Tuning a nanobody against a MoaD/ThiS family protein

The target, a MoaD/ThiS family protein from Anaerolineae: MNVNIEFTGVSRVLTGQPGCSLTLNPGDTIREVIIALGKQYPALIGDIITKDGKNLVATNVFSLNGKKILHESDLQFQPADGDKLILLSLLAGG

The starting nanobody: QVQLQESGGGLVQAGGSLRLSCAASGSTYGINIMGWYRQAPGKQRELLASIFSEGSAYYADSVKDRFTISRDNAKNTVYLQINSLKPEDTAVYYCNSLELGDSGPLLVYWGQGTQVTVSS

Co-folded model of the target and the binder:
Amino acid sequence: MNVNIEFTGVSRVLTGQPGCSLTLNPGDTIREVIIALGKQYPALIGDIITKDGKNLVATNVFSLNGKKILHESDLQFQPADGDKLILLSLLAGG
Amino acid sequence: QVQLQESGGGLVQAGGSLRLSCAASGSTYGINIMGWYRQAPGKQRELLASIFSEGSAYYADSVKDRFTISRDNAKNTVYLQINSLKPEDTAVYYCNSLELGDSGPLLVYWGQGTQVTVSS
């Protein structure tokens, strides 16, 4: 299962990339996405991803396909193959 | 393009309240997140609250028991109710709008700000 990540603002600077593709196991959730991003881009830890690597810092959110916001209550949401997750920061004014 | 106009600032005594308004024009599609920020002289701009298009909100810890963000989608307007005001709340208050579509870059728009001055 492939999930596409788009970086915006500070996360784009920290990763040096406009986005990436993550290969996940079927049934993996938003939490596994966050864990995978922190492993691949350690620079995100602290400012974007919490120090334990398992959550976004509260001022950061994902958008699902540009259509809805995923909140902390959605960490168990299972993305579909080909989904786009757009990482936004409220602090940068975006 | 989005244009933002803040209003509702002014001089108020400590303990008082104000309701700030941010009227948006031109916003048309995708996800819209609107936020309120403030900047006092010599300090960095501080995020106070954000409201998502579905109505959920984020509040900074420093203000979450005194400030309330709300939105009227029919008027394309976001409000910040600021209660129990203290002299340290004196600042220029800004709203912004984050616009995200299905594709293309995240777009950020700022208002010009409204002054809030709290006297003791």

The site spans the target's strands and neighbouring loops, including a stretch from Gly66 to His71 and a greasy run from Leu88 into the glycine-tipped tail. Target Leu90 starts out surrounded by the binder's Ile33, Leu47, Ser50, Phe52 and Tyr58. Numbering is sequential along each chain, not an antibody scheme.

All structures and binding effects here are computed, not measured in a laboratory. Each variant is built on and compared with the working design, the best so far.

1. What happens on changing glutamate 54 to aspartate, leucine 98 to arginine and aspartate 102 to glycine? Prediction: binding is greatly impaired, with no reliable pose. Glycine cannot keep Asp102's salt bridge to target Lys67, and arginine brings charge near target Leu90. Either could be responsible.

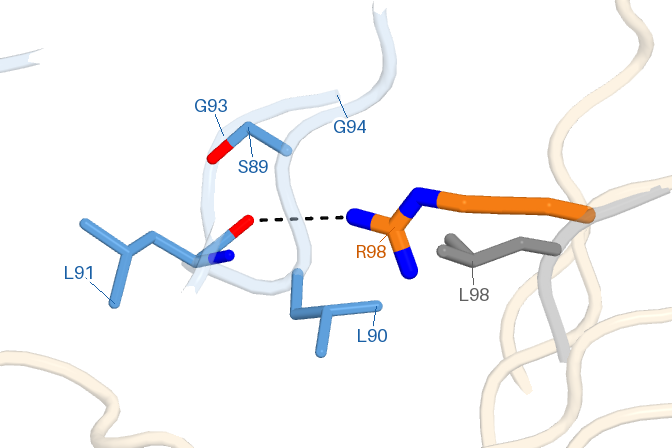
Leucine 98 to arginine, with the old side chain gray, the new one orange and target residues, including Ser89 and Leu90, blue. Each close-up shows one of several predicted models, with close polar atoms joined by dashes; the text follows the consensus of the predictions, so the two can differ.

2. Does tyrosine 29 to phenylalanine, in CDR1, matter? Prediction: losing the hydroxyl impairs binding. Neither ring makes steady contact with the target, so the contacts leave this unexplained.

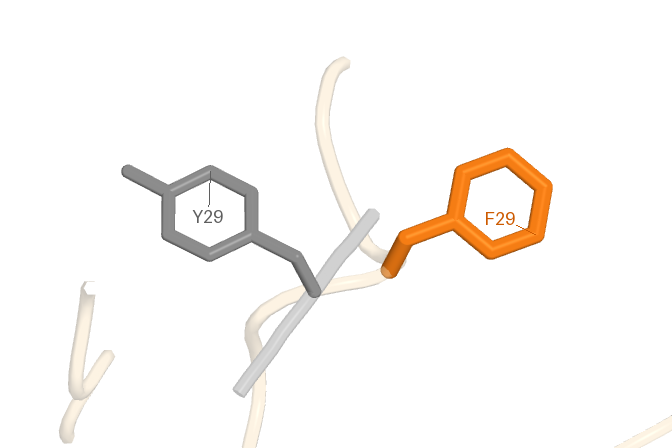
Tyrosine 29 to phenylalanine, with no target residue close enough to draw.

3. How about isoleucine 31 to histidine, tyrosine 58 to serine and leucine 100 to tryptophan? Prediction: the trio severely impairs binding, and the nanobody's placement becomes uncertain. Three packing residues change at once: Ile31 lies along target residues 66 to 69, Tyr58 against target Ala58, Thr59 and Leu90, and Leu100 on target Ile86 and Leu88.

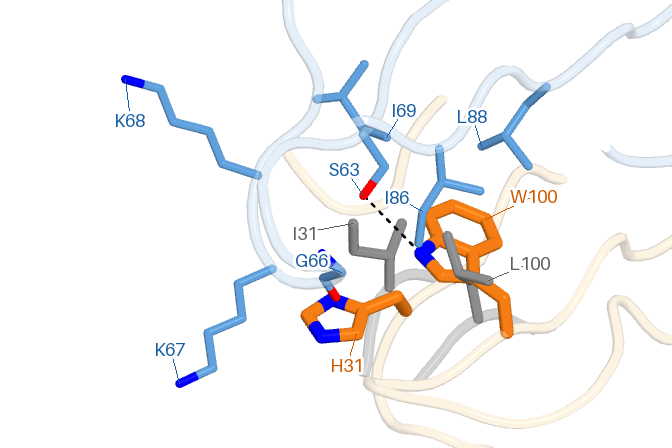
Isoleucine 31 to histidine and leucine 100 to tryptophan, near target Lys67, Ile69, Ile86 and Leu88.

4. What if CDR3 takes asparagine 96 to threonine, glycine 101 to proline and serine 103 to alanine? Prediction: binding is heavily impaired, and no dependable complex emerges. The originals only graze target Gly93, Gly66 and Lys84, respectively. Proline might distort the loop, but its effect is not isolated.

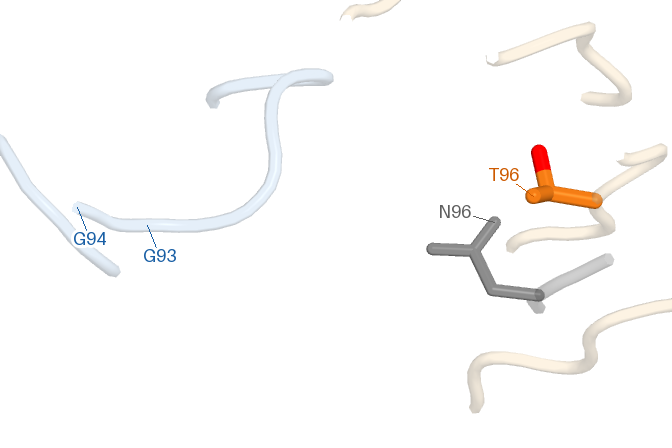
Asparagine 96 to threonine, beside target Gly93 and Gly94.

5. What follows from serine 50 to aspartate, tyrosine 58 to phenylalanine and aspartate 102 to asparagine? Prediction: they sharply impair binding, leaving the pose unresolved. A charge arrives beside hydrophobic target Leu90, while the charge paired with target Lys67 disappears. Both are plausible costs, as is Tyr58's lost hydroxyl.

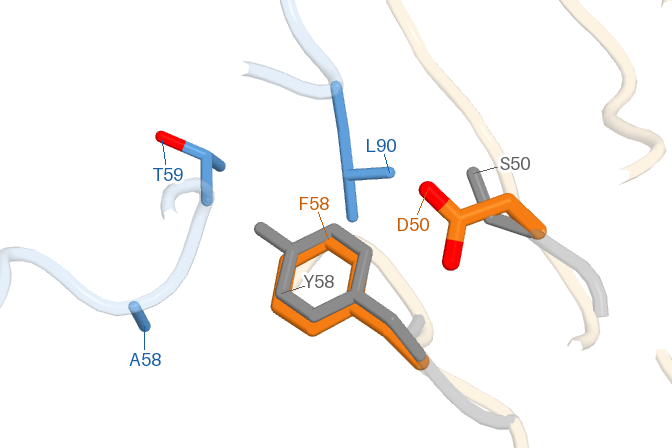
Tyrosine 58 to phenylalanine and serine 50 to aspartate, overlaid on the earlier pose near target Ala58, Thr59 and Leu90.

6. How do alanine 57 to serine, glycine 101 to serine and aspartate 102 to glutamate fare? Prediction: they improve binding, and this becomes the working design. Glu102 keeps the salt bridge and also rests against target Lys67, perhaps thanks to its extra methylene. Ser57 has no steady contact and Ser101 still skims target Gly66. Some packing on target Leu90 and Ile86 is lost, and no single mutation can claim the gain.

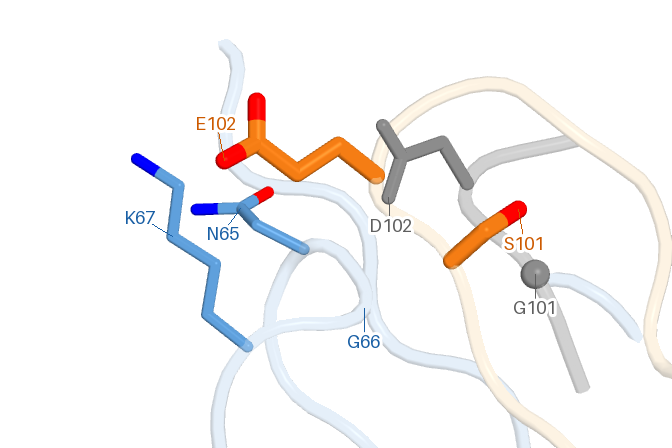
Aspartate 102 to glutamate and glycine 101 to serine, by target Asn65, Gly66 and Lys67.

7. What about serine 50 to phenylalanine, glutamate 54 to asparagine and valine 108 to asparagine? Prediction: this variant greatly impairs binding and has no trustworthy pose. A ring may crowd the space beside target Leu90, and replacing Glu54 may disturb its hydrogen bond to target His71.

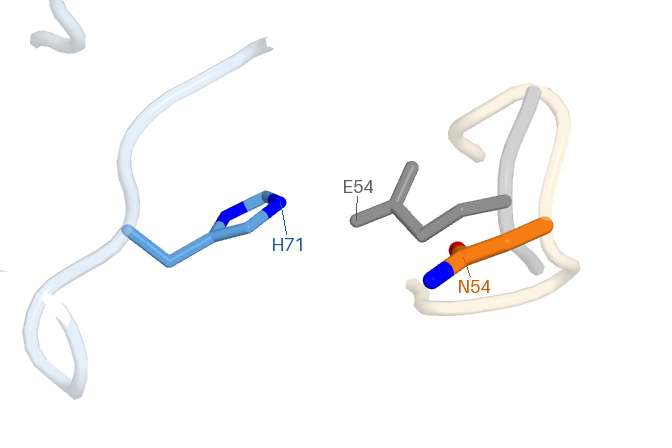
Glutamate 54 to asparagine, overlaid on the earlier pose beside target His71.

8. Does shortening glutamate 99 to aspartate make a difference? Prediction: it impairs binding. Neither acid holds a target contact. The binder's adjacent Leu100 trades target Ser63 for Ile86, suggesting an indirect effect through CDR3's shape.

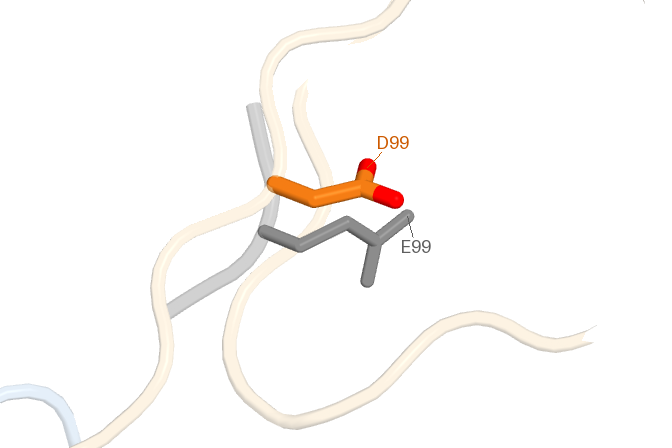
Glutamate 99 to aspartate, with no target residue within drawing range.

9. What comes of serine 50 to aspartate, serine 56 to lysine and asparagine 96 to leucine? Prediction: binding is severely impaired, without a credible pose. In the working design, Ser56 hydrogen-bonds to target His71 and Asn96 to the backbone of target Gly93. Leucine's side chain cannot make such a bond, and aspartate again puts charge near target Leu90.

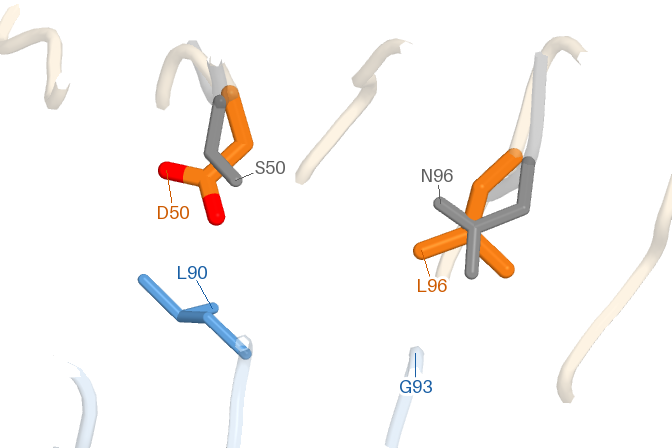
Serine 50 to aspartate and asparagine 96 to leucine, overlaid on the earlier pose near target Leu90 and Gly93.

10. And phenylalanine 52 to leucine, tyrosine 58 to histidine and asparagine 96 to leucine? Prediction: together they badly impair binding, and the placement is unreliable. Phe52 covers target Val61, Ile69 and His71, while Tyr58 flanks target Leu90. Smaller side chains may cover less, and Asn96's amide is gone too.

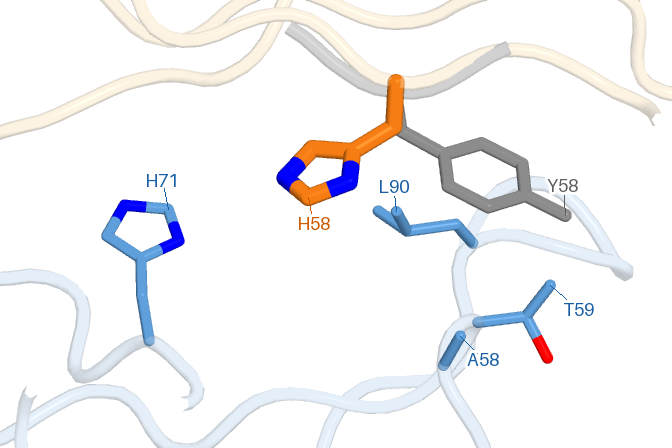
Tyrosine 58 to histidine, overlaid on the earlier pose near target Ala58, Thr59, His71 and Leu90.

11. Where do isoleucine 31 to serine, glutamate 54 to leucine and glutamate 102 to threonine lead? Prediction: to greatly impaired binding and no settled pose. The mutations shrink a side chain lying on target Lys67 and Lys68 and remove the acids that engage target His71 and Lys67. Their separate costs are unknown.

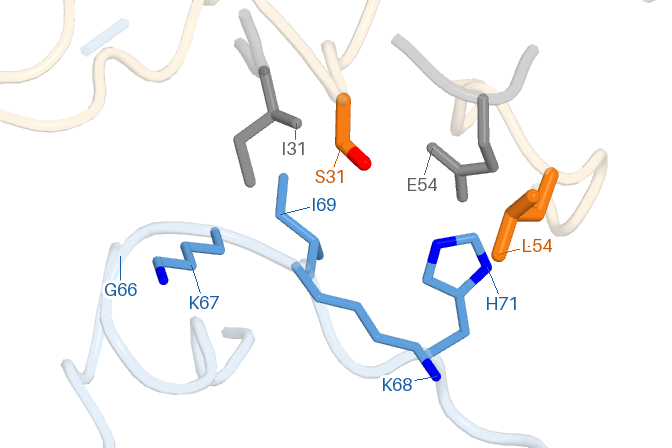
Isoleucine 31 to serine and glutamate 54 to leucine, with target Lys67, Lys68, Ile69 and His71.

12. What is the effect of glycine 30 to serine, serine 56 to glycine and glutamate 99 to aspartate? Prediction: binding is about unchanged, so the working design stays. Binder positions 54 and 56 both lose hydrogen bonds to target His71, but Glu54 finds the backbone of target Ile69 and Phe52 regains target Leu90. These gains may offset the losses.

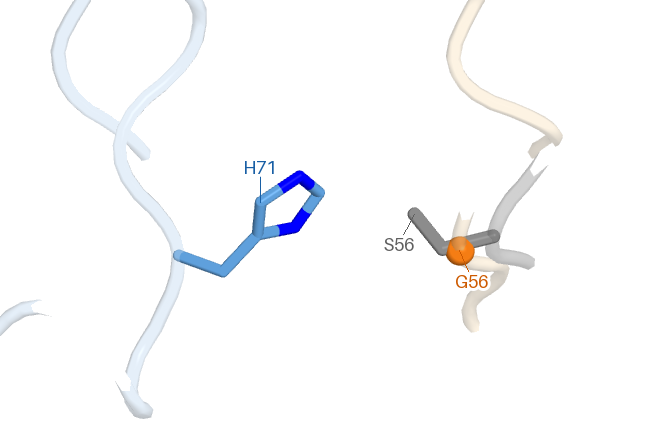
Serine 56 to glycine, beside target His71.

13. How does isoleucine 31 to tyrosine do? Prediction: binding stays roughly level, and the mutation is not kept. The ring retains target Lys67 and Lys68 and adds Ile69, while the binder's Phe52 leaves target Val61. There seems to be room here for a larger residue.

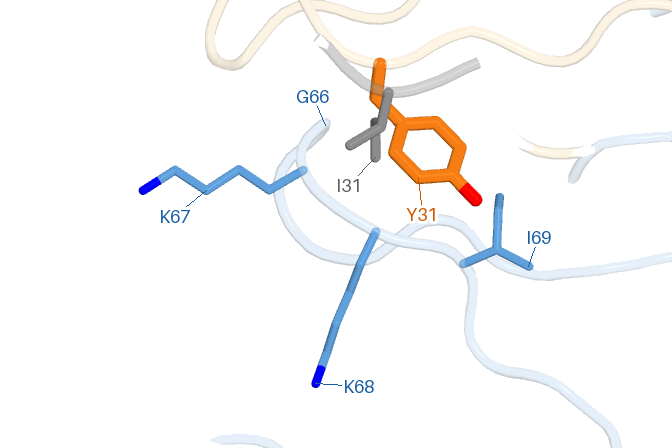
Isoleucine 31 to tyrosine, along target Gly66, Lys67, Lys68 and Ile69.

14. What does serine 50 to tyrosine do alone? Prediction: it strongly impairs binding. Tyr50 meets target Leu90 and hydrogen-bonds to the backbone of target Ala58, but the binder's Leu47 and Phe52 lose target Leu90 and Val61, respectively. The bulky ring apparently makes its contacts at its neighbours' expense.

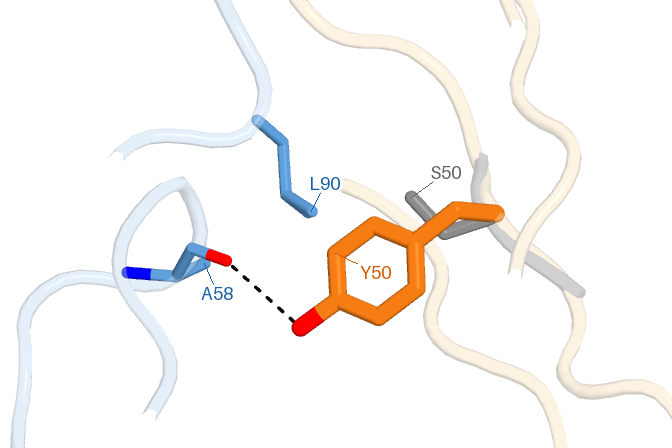
Serine 50 to tyrosine near target Ala58 and Leu90, with the old binder overlaid on the new pose.

15. What about serine 56 to tyrosine, leucine 98 to methionine and glycine 104 to serine? Prediction: binding improves, and all three enter the working design. Tyr56 lies against target His71, replacing a hydrogen bond with packing. Flexible Met98 keeps target Gly93 and Gly94 and adds Leu90, which the binder's Ser50 and Phe52 also regain. Ser104 has no lasting contact. Closer packing may explain the shared gain.

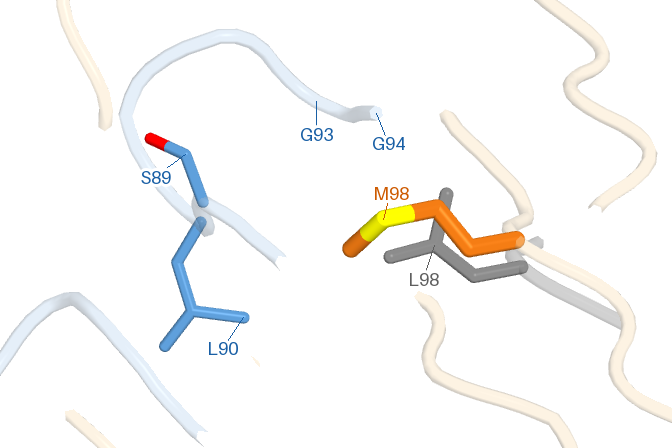
Leucine 98 to methionine, with target Ser89, Leu90, Gly93 and Gly94.

16. How do glutamate 54 to threonine, leucine 106 to histidine and valine 108 to histidine compare? Prediction: they impair binding. Thr54 merely brushes target His71, without the hydrogen bond. His106 keeps target Leu88 and gains Ile86 but gives up Thr8 and Gly94, and His108 has no steady contact. A looser hold on both His71 and the target's tail may contribute.

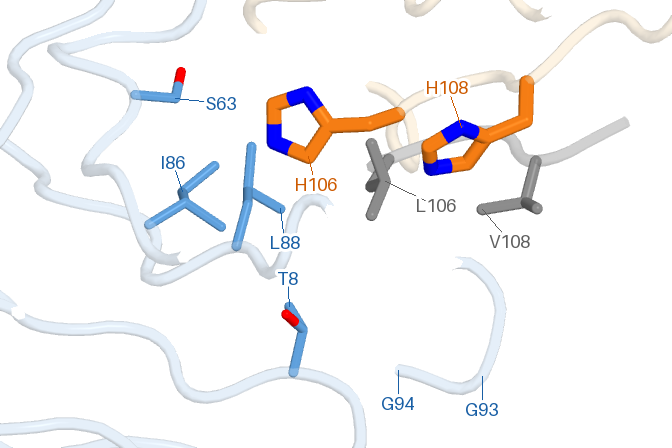
Leucine 106 to histidine and valine 108 to histidine, near target Thr8, Ile86, Leu88 and Gly94.

17. What if the only mutation is asparagine 96 to phenylalanine? Prediction: binding is drastically impaired, with no convincing pose. Asn96 sits against target Gly93 and hydrogen-bonds to its backbone. A phenyl ring cannot supply that bond and probably crowds the tail.

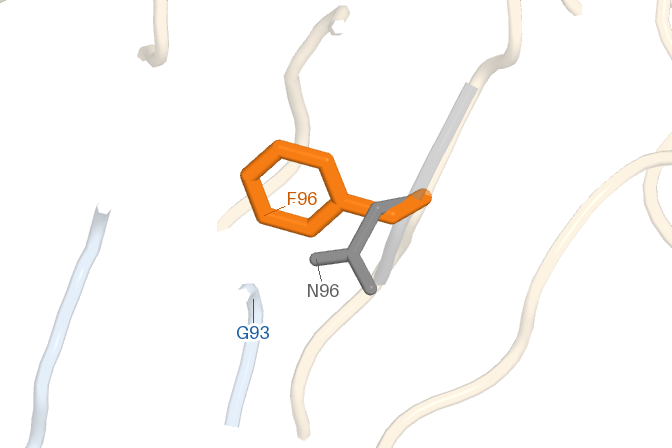
Asparagine 96 to phenylalanine, overlaid on the earlier pose beside target Gly93.

18. How does glutamate 54 to aspartate fare by itself? Prediction: it improves binding and joins the working design. The shorter acid keeps the hydrogen bond to target His71, perhaps with less flexibility to lose, and the binder's Leu100 regains target Ile86. This hints that variant 1 suffers from its other mutations, though the background differs.

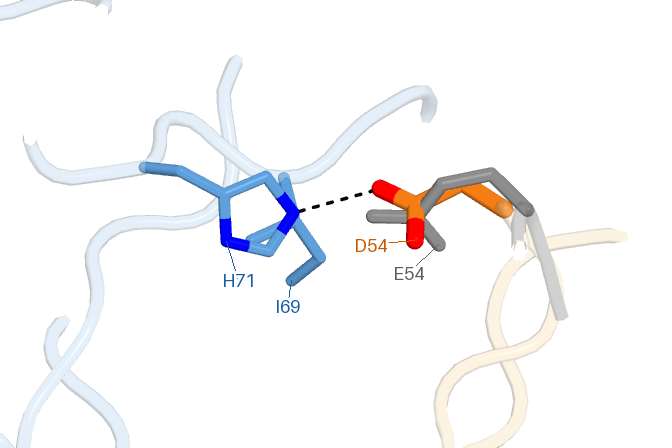
Glutamate 54 to aspartate, beside target Ile69 and His71.

19. What happens with aspartate 54 to threonine? Prediction: the swap greatly impairs binding. The hydrogen bond to target His71 vanishes, Ile31 loses target Gly66 and Lys68, and Leu100 loses target Ile86. New packing on target Ile69 apparently cannot compensate. As in variant 16, threonine seems unable to make the bond either acid makes.

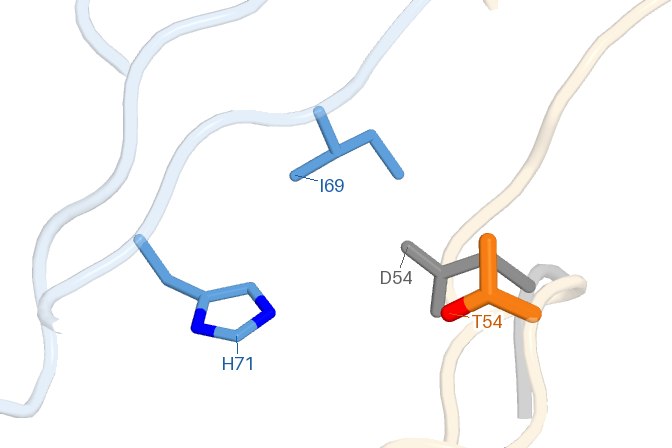
Aspartate 54 to threonine, near target Ile69 and His71.

The best design is variant 18, which carries the mutations from variants 6, 15 and 18. It has a confidently modelled interface and is predicted to improve binding greatly over the start.

Its sequence: QVQLQESGGGLVQAGGSLRLSCAASGSTYGINIMGWYRQAPGKQRELLASIFSDGYSYYADSVKDRFTISRDNAKNTVYLQINSLKPEDTAVYYCNSMELSESSPLLVYWGQGTQVTVSS

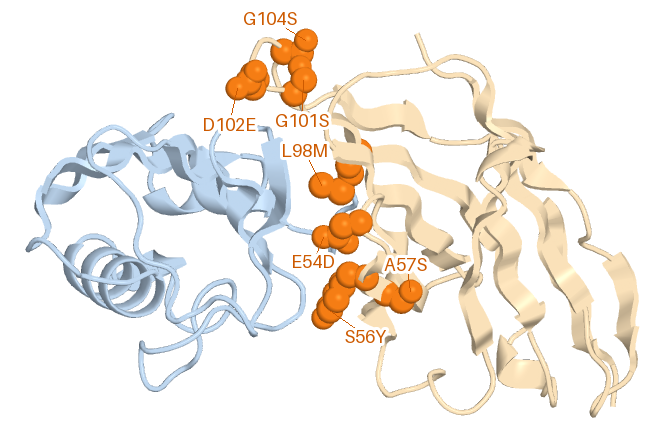
The final complex, with the target pale blue, the binder pale orange and side chains that differ from the start as orange spheres.

So what does this target want? The predictions favor a hydrophobic collar around target Leu90, made of the binder's Ile33, Leu47, Phe52 and Tyr58, with Leu100 and Leu106 covering target Leu88. The target's terminal glycines offer only backbone, which suits hydrogen bonds from binder Tyr37 and Asn96 and packing from Met98 and Trp110.

Along the other stretch, they favor an acid at binder position 102 for target Lys67, and isoleucine or tyrosine at 31. Target His71 is best served by aspartate at binder position 54, the only gain traced to a single mutation. Tyr56, Met98 and Glu102 belong to favorable combinations, but their individual worth is untested.

The predictions disfavor tyrosine at binder position 50, phenylalanine at 96 and threonine at 54. Aspartate or phenylalanine at 50 and smaller residues at 52 and 58 also look risky, though they appear only alongside other mutations. Even conservative changes at 29 and 99, which lack steady target contacts, can impair predicted binding.